An aspartate sets this site apart. It follows directly after the second cysteine of a Cys-Phe-Gly-Cys turn, and it puts a negative charge in the middle of the surface that our binder covers. The target is the zinc finger CHC2-type domain-containing protein from Bacteroidetes bacterium 4484_276, and the binder is a nanobody. Everything here, structures and binding outcomes alike, is computed; none of it has been measured.

Target sequence: MEIKEIKHSLSIETVLQHYNLKPNKNQMINCPFHKDDKPSLKIYPKTNSFNCFGCDTGGDQIEFIQLKEKCNNFIAS

Starting nanobody: QVQLQESGGGLVQPGGSLRLSCAASGSGFADYRLGWYRQPPGKQREWVATILVNGETDYADSVKGRFAISRDNAKNTVYLQMNDLKPEDTAVYYCNALRHLRRSWGQGTQVTVSS

Predicted starting complex, target first:
């Protein structure tokens, strides 16, 4: 299964559920990629994408996984 | 990789309007998530507006109803229409483009709202 086929079959909502992240009513979470005391990362379900307005991180649901796994792998080592 | 150049800034009276343009060079413009940020004097850069690949737009609360972001993929250009300008909108305005975790910034254009 190629990356483009994975994009069609995997929603950003499913990715967030996997990481136990629940957007608020405004489709925002506290950014898991920088230190944050308020919600600053916006979810755009129609394009399976996100953008953090505090640290300028953003991308699609695959890039979210890549960033999250990079953080997890760094901590585990 | 993309190079971005902003234009359209200037001096304007309160209540006036300006339209900023940001021309992109390079390939793949239609795949970029595009945005405008601004840096007021003595303050940190802040987000203003975003336009997604599908044309969906989003705005900071401080500019909703006054600013409109748009894109023209045929011209490789993103725009920011700024209406009902206030002194608080005085800042250097930067466009930016995001693709595959790579974010590119323009050099900025000055907008000054003053009597």
């Amino acid at each position: 299964m190629e990356i483009k086929e994975i994009k069609h079959s995997l929603s950003i909502e499913t990715v967030l559920q996997h990481y136990n992240l629940k957007p608020n009513k405004n489709q925002m979470i506290n950014c898991p990629f920088h230190k944050d005391d308020k919600p600053s990362l916006k979810i755009y379900p129609k394009t399976n994408s996100f953008n953090c307005f505090g640290c300028d991180t953003g991308g699609d649901q695959i890039e979210f996984i890549q960033l999250k796994e990079k953080c997890n792998n760094f901590i585990a080592s | 990789q993309v190079q971005l150049q902003e234009s359209g800034g200037g001096l304007v009276q309160p209540g006036g309007s300006l339209r900023l343009s940001c021309a992109a060079s390079g390939s793949g413009f239609a795949d970029y998530r595009l945005g405008w940020y601004r840096q007021p004097p003595g303050k940190q850069r802040e987000w203003v507006a975003t336009i997604l690949v599908n044309g969906e737009t989003d705005y900071a609360d401080s500019v909703k109803g006054r600013f409109a972001i748009s894109r023209d993929n045929a011209k490789n250009t993103v725009y920011l229409q700024m209406n009902d300008l206030k002194p608080e909108d005085t800042a250097v305005y930067y466009c930016n483009a995001l693709r595959h975790l790579r974010r590119s910034w323009g050099q900025g254009t000055q907008v000054t709202v003053s009597s």

Residues are counted sequentially along each chain, not by an antibody numbering scheme. That distinctive aspartate is the target's Asp56. In the starting model, the binder's Arg45, in the framework, forms a salt bridge with it, and Arg103, in CDR3, packs against it. CDR2 lies over the target's Lys42, Tyr44 and Thr47, while the rest of CDR3 reaches Gly58 and the helix carrying Glu63 and Leu67. Each design below is compared with the running best, which at the outset is this starting nanobody.

## Leu98Met

The first substitution is Leu98Met, in CDR3. It scores below the running best, which stays as it was. Leu98 packs on the target's Gly58, in a strand. The methionine is not placed with any confidence, so its contacts can't be read. Both side chains are hydrophobic, so greasiness alone doesn't settle the matter; perhaps leucine's more compact shape suits the glycine better.

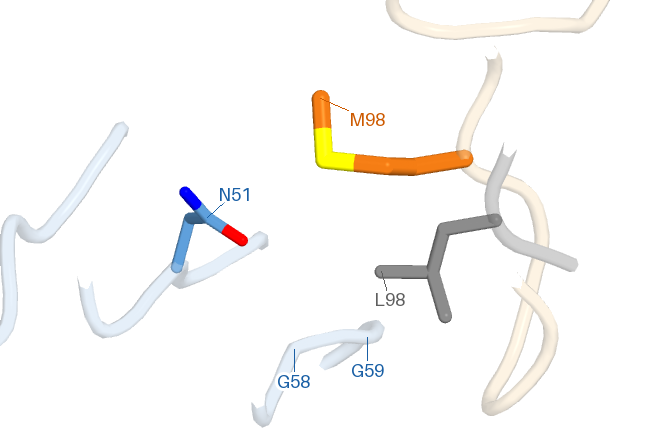
Leu98Met, with the old side chain gray, the new one orange, and target residues Asn51, Gly58 and Gly59 blue. These views use one predicted model apiece and draw its polar contacts as dashes; the text goes by what most predictions agree on, which may be fewer bonds.

## Glu56Met/His100Arg

Two substitutions arrive together here: Glu56Met in CDR2 and His100Arg in CDR3. The pair is computed to be unfavorable, and neither is carried forward. Glu56 makes only slight contact with the target's Tyr44 and Lys46, while His100 hydrogen-bonds to Glu63 on the helix. Neither new side chain has a reliable position. Methionine does give up a negative charge near a lysine, which may cost something, but the pair can't tell us which change matters.

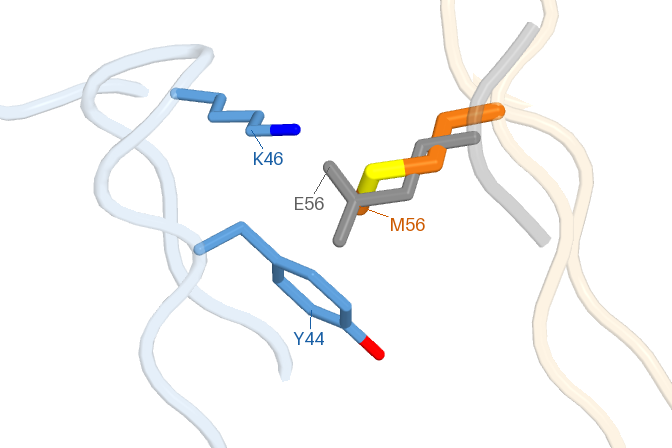
Glu56Met, shown beside target residues Tyr44 and Lys46.

## Arg33His/His100Arg

His100Arg returns, now joined by Arg33His in CDR1. This design scores above the running best, and both substitutions are carried forward. Arg33 packs on the target's Gly59; His33 makes only light contact with Thr47 and Ser49. At position 100, the hydrogen bond to Glu63 gives way to packing of the arginine against that same residue, a pairing of opposite charges that plausibly helps. The binder's Leu101 also gains a backbone-to-backbone hydrogen bond with Gly58. How the benefit divides between the two substitutions remains open.

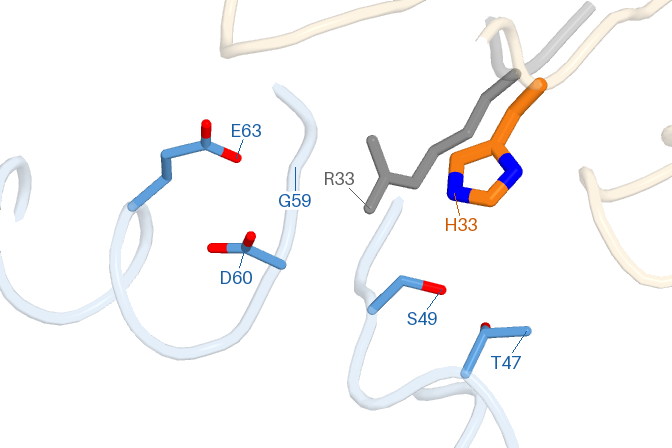
Arg33His, shown with target residues Thr47, Ser49, Gly59, Asp60 and Glu63.

## Asn54Asp

Next is Asn54Asp, in CDR2. It comes out level with the running best, so Asn54 stays. The asparagine packs on the target's Thr47, in a loop, and the aspartate does the same. The two side chains are nearly equal in size, which may be why the exchange makes so little difference, even though one of them is charged.

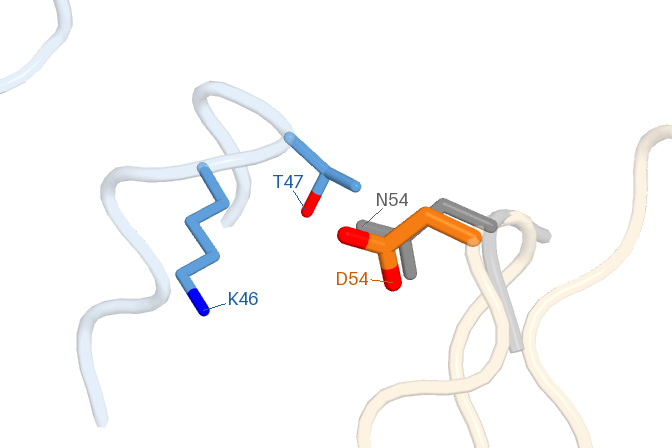
Asn54Asp, shown beside target residues Lys46 and Thr47.

## Leu101Lys/Arg103Ser

This design changes two CDR3 positions, Leu101Lys and Arg103Ser. It scores far below the running best, and both originals stay. Leu101 packs on Glu63 and Leu67 of the target's helix, and its backbone hydrogen-bonds with that of Gly58. Arg103 hydrogen-bonds to Asn51 and to the backbone of Thr57, and packs on Asp56. Neither replacement is confidently placed. The pair trades a hydrophobic side chain for a charged one and a long, positive side chain for a short, neutral one. Either could hurt, and the result doesn't separate them.

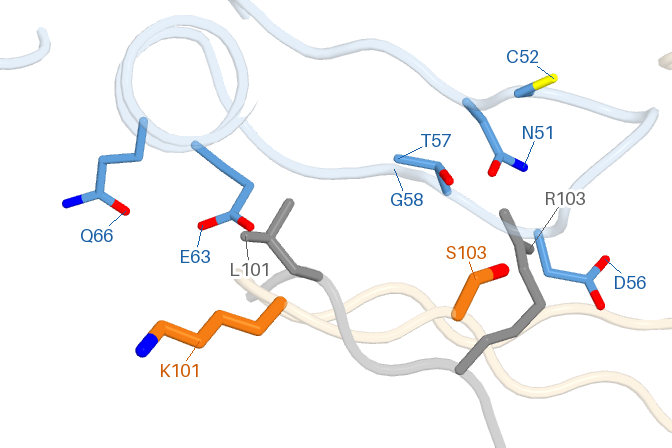
Leu101Lys/Arg103Ser, shown with target residues including Asn51, Asp56, Gly58 and Glu63.

## Leu98His/Arg103Asn

Leu98His and Arg103Asn come as another CDR3 pair. Together they are computed to be strongly unfavorable, and the running best is unchanged. Leu98 now packs on Asn51 as well as Gly58, and Arg103 keeps the contacts just described. Both new side chains lack a trustworthy position. Histidine is more polar than leucine, and asparagine lacks arginine's charge, so both swaps are plausible sources of trouble, with no way to apportion the loss.

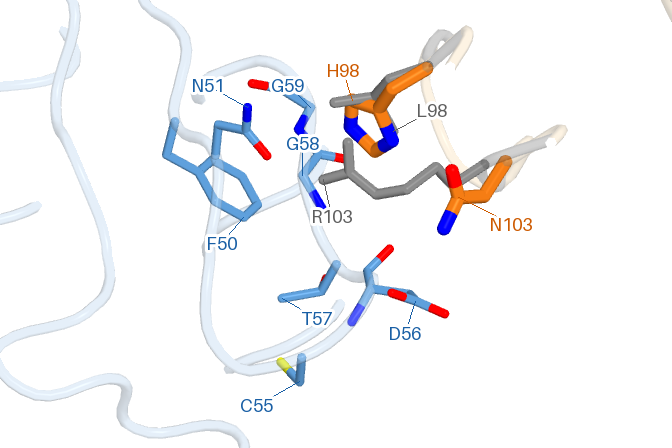
Leu98His/Arg103Asn, laid onto the earlier design's pose, with target residues including Asn51, Asp56, Gly58 and Gly59.

## His33Met

Back in CDR1, the substitution is His33Met. It scores above the running best and is carried forward, alongside Arg100. His33 has only that light contact with Thr47 and Ser49. Met33 instead packs on the target's Asn51, in the strand at the centre of the site. A flexible, uncharged side chain probably makes better use of this spot than histidine does.

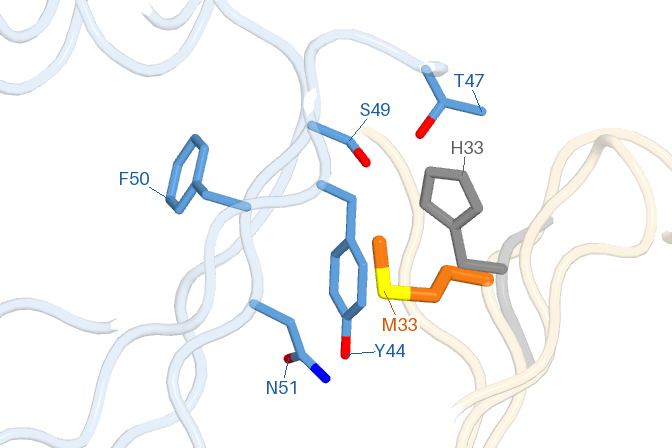
His33Met, shown with target residues including Tyr44, Thr47, Ser49 and Asn51.

## Arg103Ile

Now Arg103 changes by itself, to isoleucine. Arg103Ile scores far below the running best, so the arginine stays. In the current model, Arg103 hydrogen-bonds to Asn51 and to the backbone of Cys52 and Thr57, and it packs on Asp56. The isoleucine has no dependable pose. What is certain is that its side chain can neither hydrogen-bond nor offer a positive charge to Asp56, and that likely accounts for much of the loss.

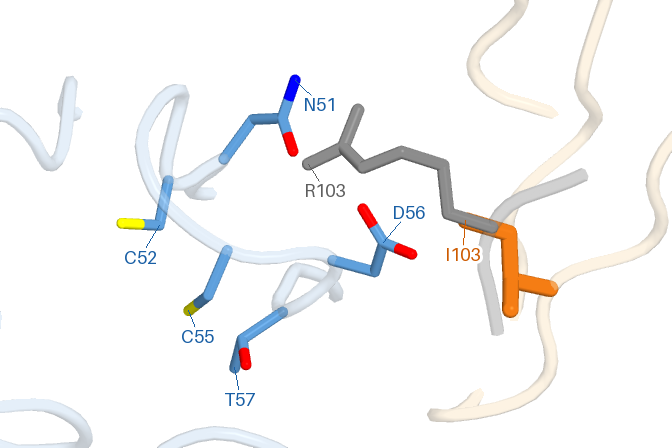
Arg103Ile, shown with target residues Asn51, Cys52, Cys55, Asp56 and Thr57.

## Arg103His

The same position takes a histidine: Arg103His. This too is computed to be strongly unfavorable, and Arg103 remains. The contacts look better than the outcome. His103 still hydrogen-bonds to Asn51 and packs on Asp56, and it hydrogen-bonds to the backbone of Asp56 in place of Cys52 and Thr57. The binder's Tyr37 even gains a hydrogen bond to Asn51. One possible reason is charge, since histidine is mostly neutral near physiological pH.

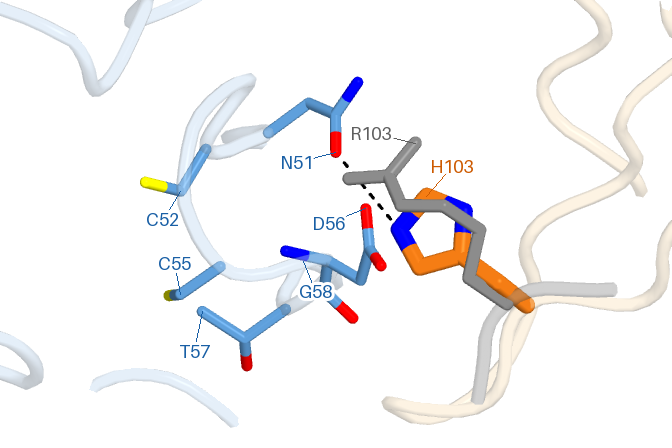
Arg103His, shown with target residues including Asn51, Cys52, Asp56 and Thr57.

## Thr50Ala

In CDR2, the substitution is Thr50Ala. It is about even with the running best and is not carried forward. Thr50 only brushes the target's Tyr44, Asn51 and Phe53, and Ala50 keeps just the touch on Tyr44. With so little contact at stake, a smaller side chain would be expected to change little.

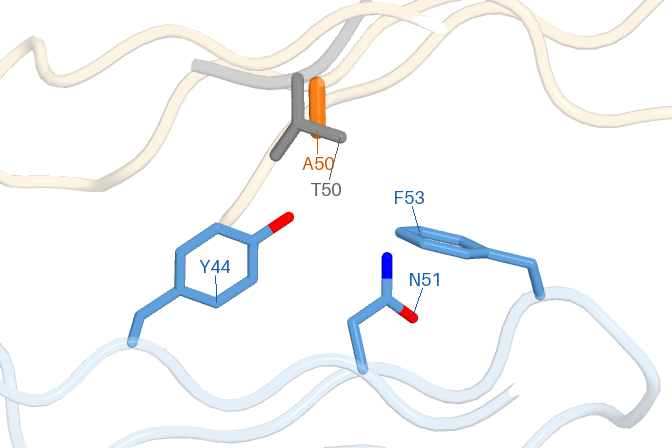
Thr50Ala, shown beside target residues Tyr44, Asn51 and Phe53.

## Asp58Tyr

Asp58Tyr puts an aromatic ring at the edge of CDR2. It scores below the running best, and Asp58 stays. The aspartate forms a salt bridge with the target's Lys42, and it hydrogen-bonds to and packs on Tyr44. Tyr58 packs on both residues but loses the salt bridge and the hydrogen bond. New contacts do appear nearby, including a salt bridge from the binder's Glu56 to Lys46. They don't seem to make up for the lost charge pairing with Lys42.

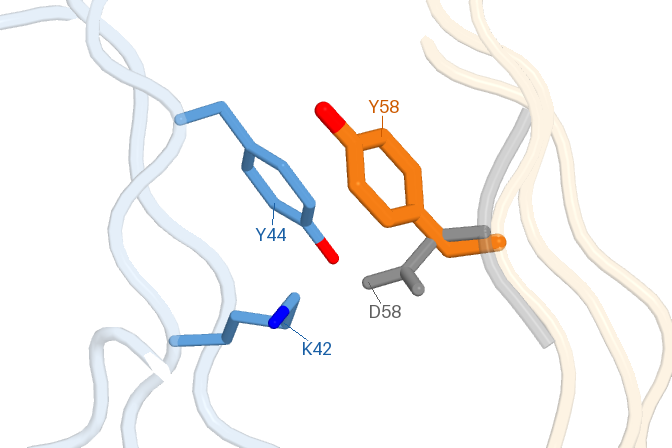
Asp58Tyr, shown beside target residues Lys42 and Tyr44.

## Arg103Asp

Position 103 comes up again, this time as Arg103Asp. The design falls far below the running best, and Arg103 holds its place. The aspartate can't be positioned with confidence, so its contacts are unknown. Its charge is not in doubt: a negative side chain replaces a positive one that packs on the target's Asp56, and like charges repel.

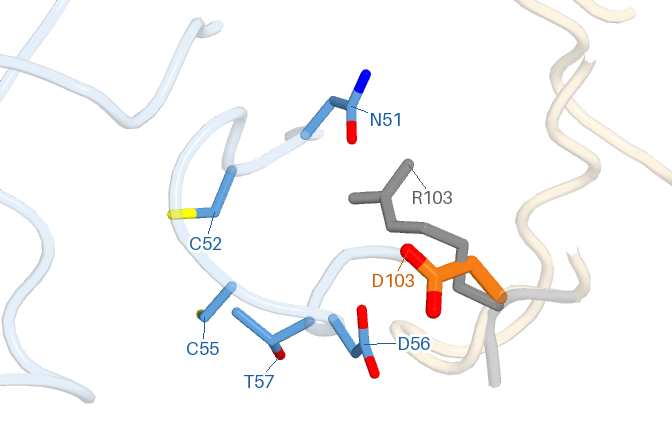
Arg103Asp, laid onto the earlier design's pose, with target residues Asn51, Cys52, Cys55, Asp56 and Thr57.

## Leu98Asn

Leu98Asn tests a polar side chain at position 98. It is computed to be strongly unfavorable, and Leu98 stays. Yet Asn98 still packs on Gly58 and adds a hydrogen bond to that residue's backbone. Losses show up around it: Arg100 no longer packs on Glu63, Leu101 loses its backbone hydrogen bond with Gly58, and Arg103 loses the one to the backbone of Thr57. A polar group here may simply be a poor substitute for a hydrophobic one.

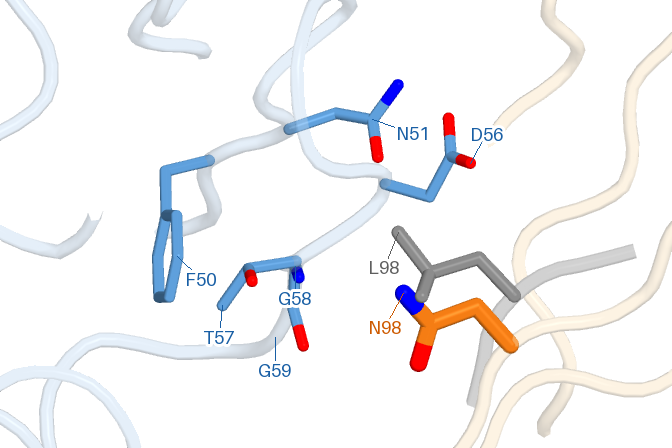
Leu98Asn, shown with target residues including Asn51, Asp56, Gly58 and Gly59.

## Leu52Glu

In CDR2 again, the substitution is Leu52Glu. It scores far below the running best, and the leucine is kept. Leu52 packs on the target's Tyr44; the glutamate has no clear position. A charged side chain is a poor replacement for a hydrophobic one against an aromatic ring, which is the likeliest reason.

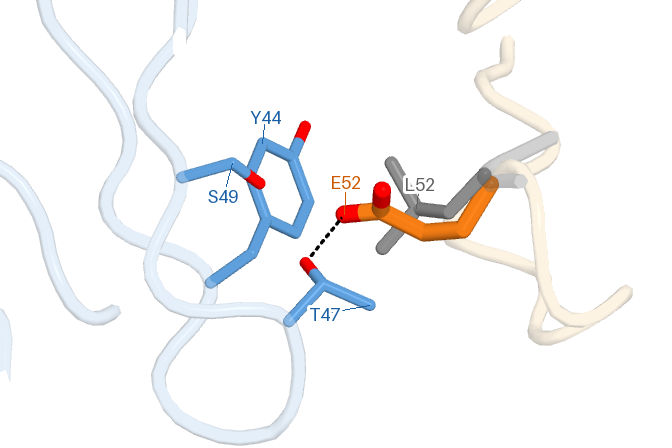
Leu52Glu, shown beside target residues Tyr44, Thr47 and Ser49.

## Asn54Lys

Asn54Lys returns to a position already seen with aspartate. This version is computed to be unfavorable, and Asn54 stays. Lys54 still packs on Thr47, but the binder's Arg100 loses its packing on Glu63, some distance away. Lysine is longer than asparagine and positively charged, so the neighbouring Lys46 of the target may make it unwelcome.

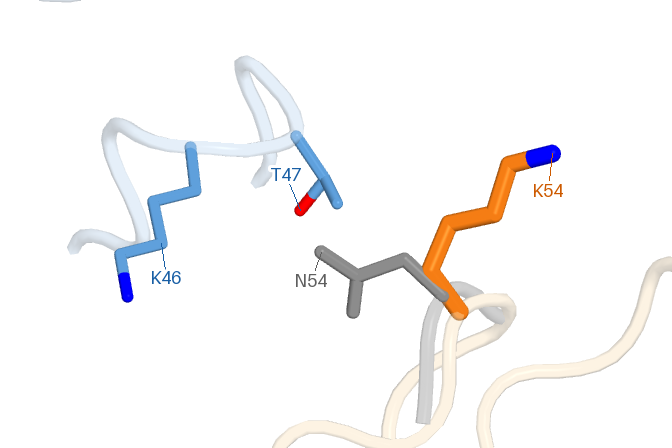
Asn54Lys, shown beside target residues Lys46 and Thr47.

## Val53Lys

One position earlier, the substitution is Val53Lys. It matches the running best, and Val53 is kept. Valine and lysine alike make only marginal contact with the target's Thr47. A side chain this lightly engaged probably has little influence either way.

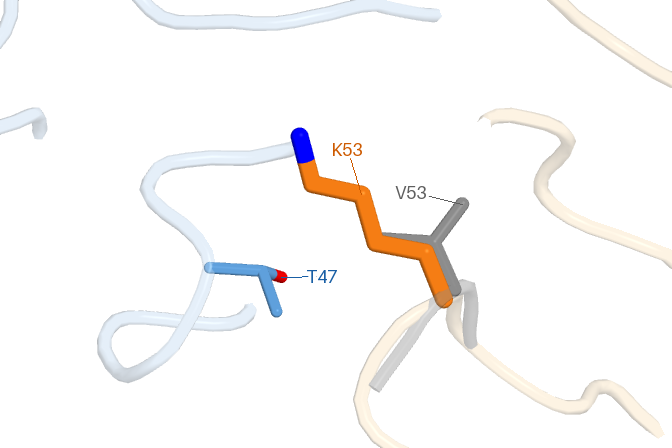
Val53Lys, shown beside target residue Thr47.

## Leu98Arg

Leu98Arg places a long, charged side chain in CDR3. It scores far below the running best, so Leu98 remains. Leucine's packing on Gly58 is replaced by an arginine whose position is uncertain. Its bulk and charge are probably a poor match for a spot where leucine sits against glycine.

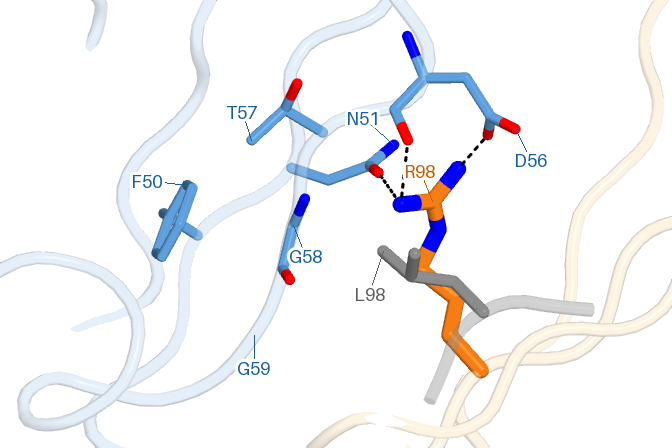
Leu98Arg, shown with target residues including Asn51, Asp56, Gly58 and Gly59.

## Arg103Lys

Here Arg103 becomes the other long, positively charged residue: Arg103Lys. It scores above the running best and is carried forward. Lys103 keeps the hydrogen bonds to Asn51 and to the backbone of Cys52, exchanges the one to the backbone of Thr57 for one to that of Cys55, and still packs on Asp56. Keeping the positive charge fits the pattern at this position, but the contacts don't show why lysine should surpass arginine.

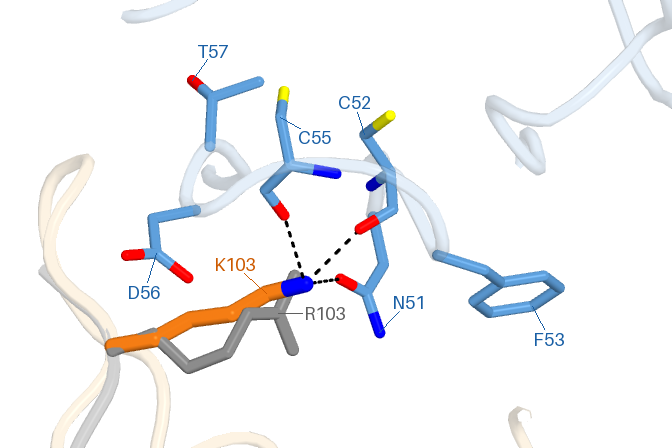
Arg103Lys, shown with target residues including Asn51, Cys52, Cys55 and Asp56.

## The overall best

The best design is this one, carrying Arg33Met, His100Arg and Arg103Lys. It is computed to be far more favorable than the starting nanobody, though its modelled interface earns only moderate confidence.

Final nanobody: QVQLQESGGGLVQPGGSLRLSCAASGSGFADYMLGWYRQPPGKQREWVATILVNGETDYADSVKGRFAISRDNAKNTVYLQMNDLKPEDTAVYYCNALRRLRKSWGQGTQVTVSS

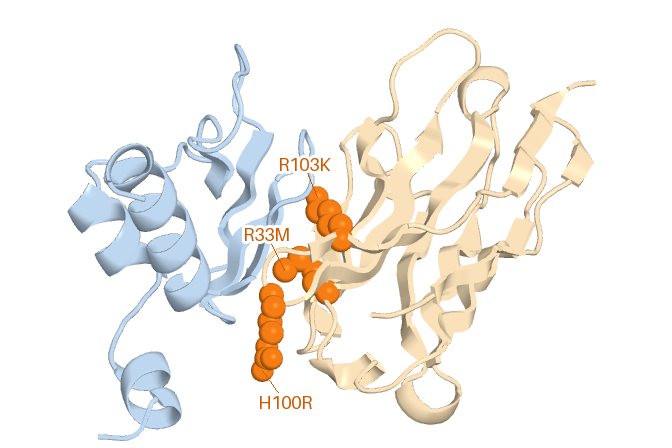
The whole final complex, with the target pale blue, the binder pale orange, and the side chains that differ from the start shown as orange spheres.

## What this target wants from a binder

The predictions favor a long, positive side chain at position 103, beside Asp56 and Asn51. Lysine comes first and arginine next; isoleucine, histidine and aspartate all fall far behind. Serine and asparagine appear only in unfavorable pairs, so their own cost is less certain.

Leucine is favored at 98, against Gly58, over methionine, asparagine and arginine; histidine was seen only in a pair. Leucine also suits 52, against Tyr44, where glutamate fares badly. At 101, leucine packs on Glu63 and Leu67, but its value was never tested apart from a change at 103.

At 33, methionine packing on Asn51 is preferred to histidine. Arginine at 100, facing Glu63, belongs to the best design, although its separate contribution is unknown. Aspartate at 58 is worth keeping for Lys42 and Tyr44. At 54, asparagine and aspartate are about equal, while lysine is disfavored. Glu56 is unresolved, and positions 50 and 53 tolerate the single changes tried.

In short, the predictions favor positive charge at Asp56, negative charge at Lys42, and hydrophobic packing on Tyr44 and Gly58. They advise against removing the charge at 103 or putting polar or charged groups in place of the leucines at 52 and 98.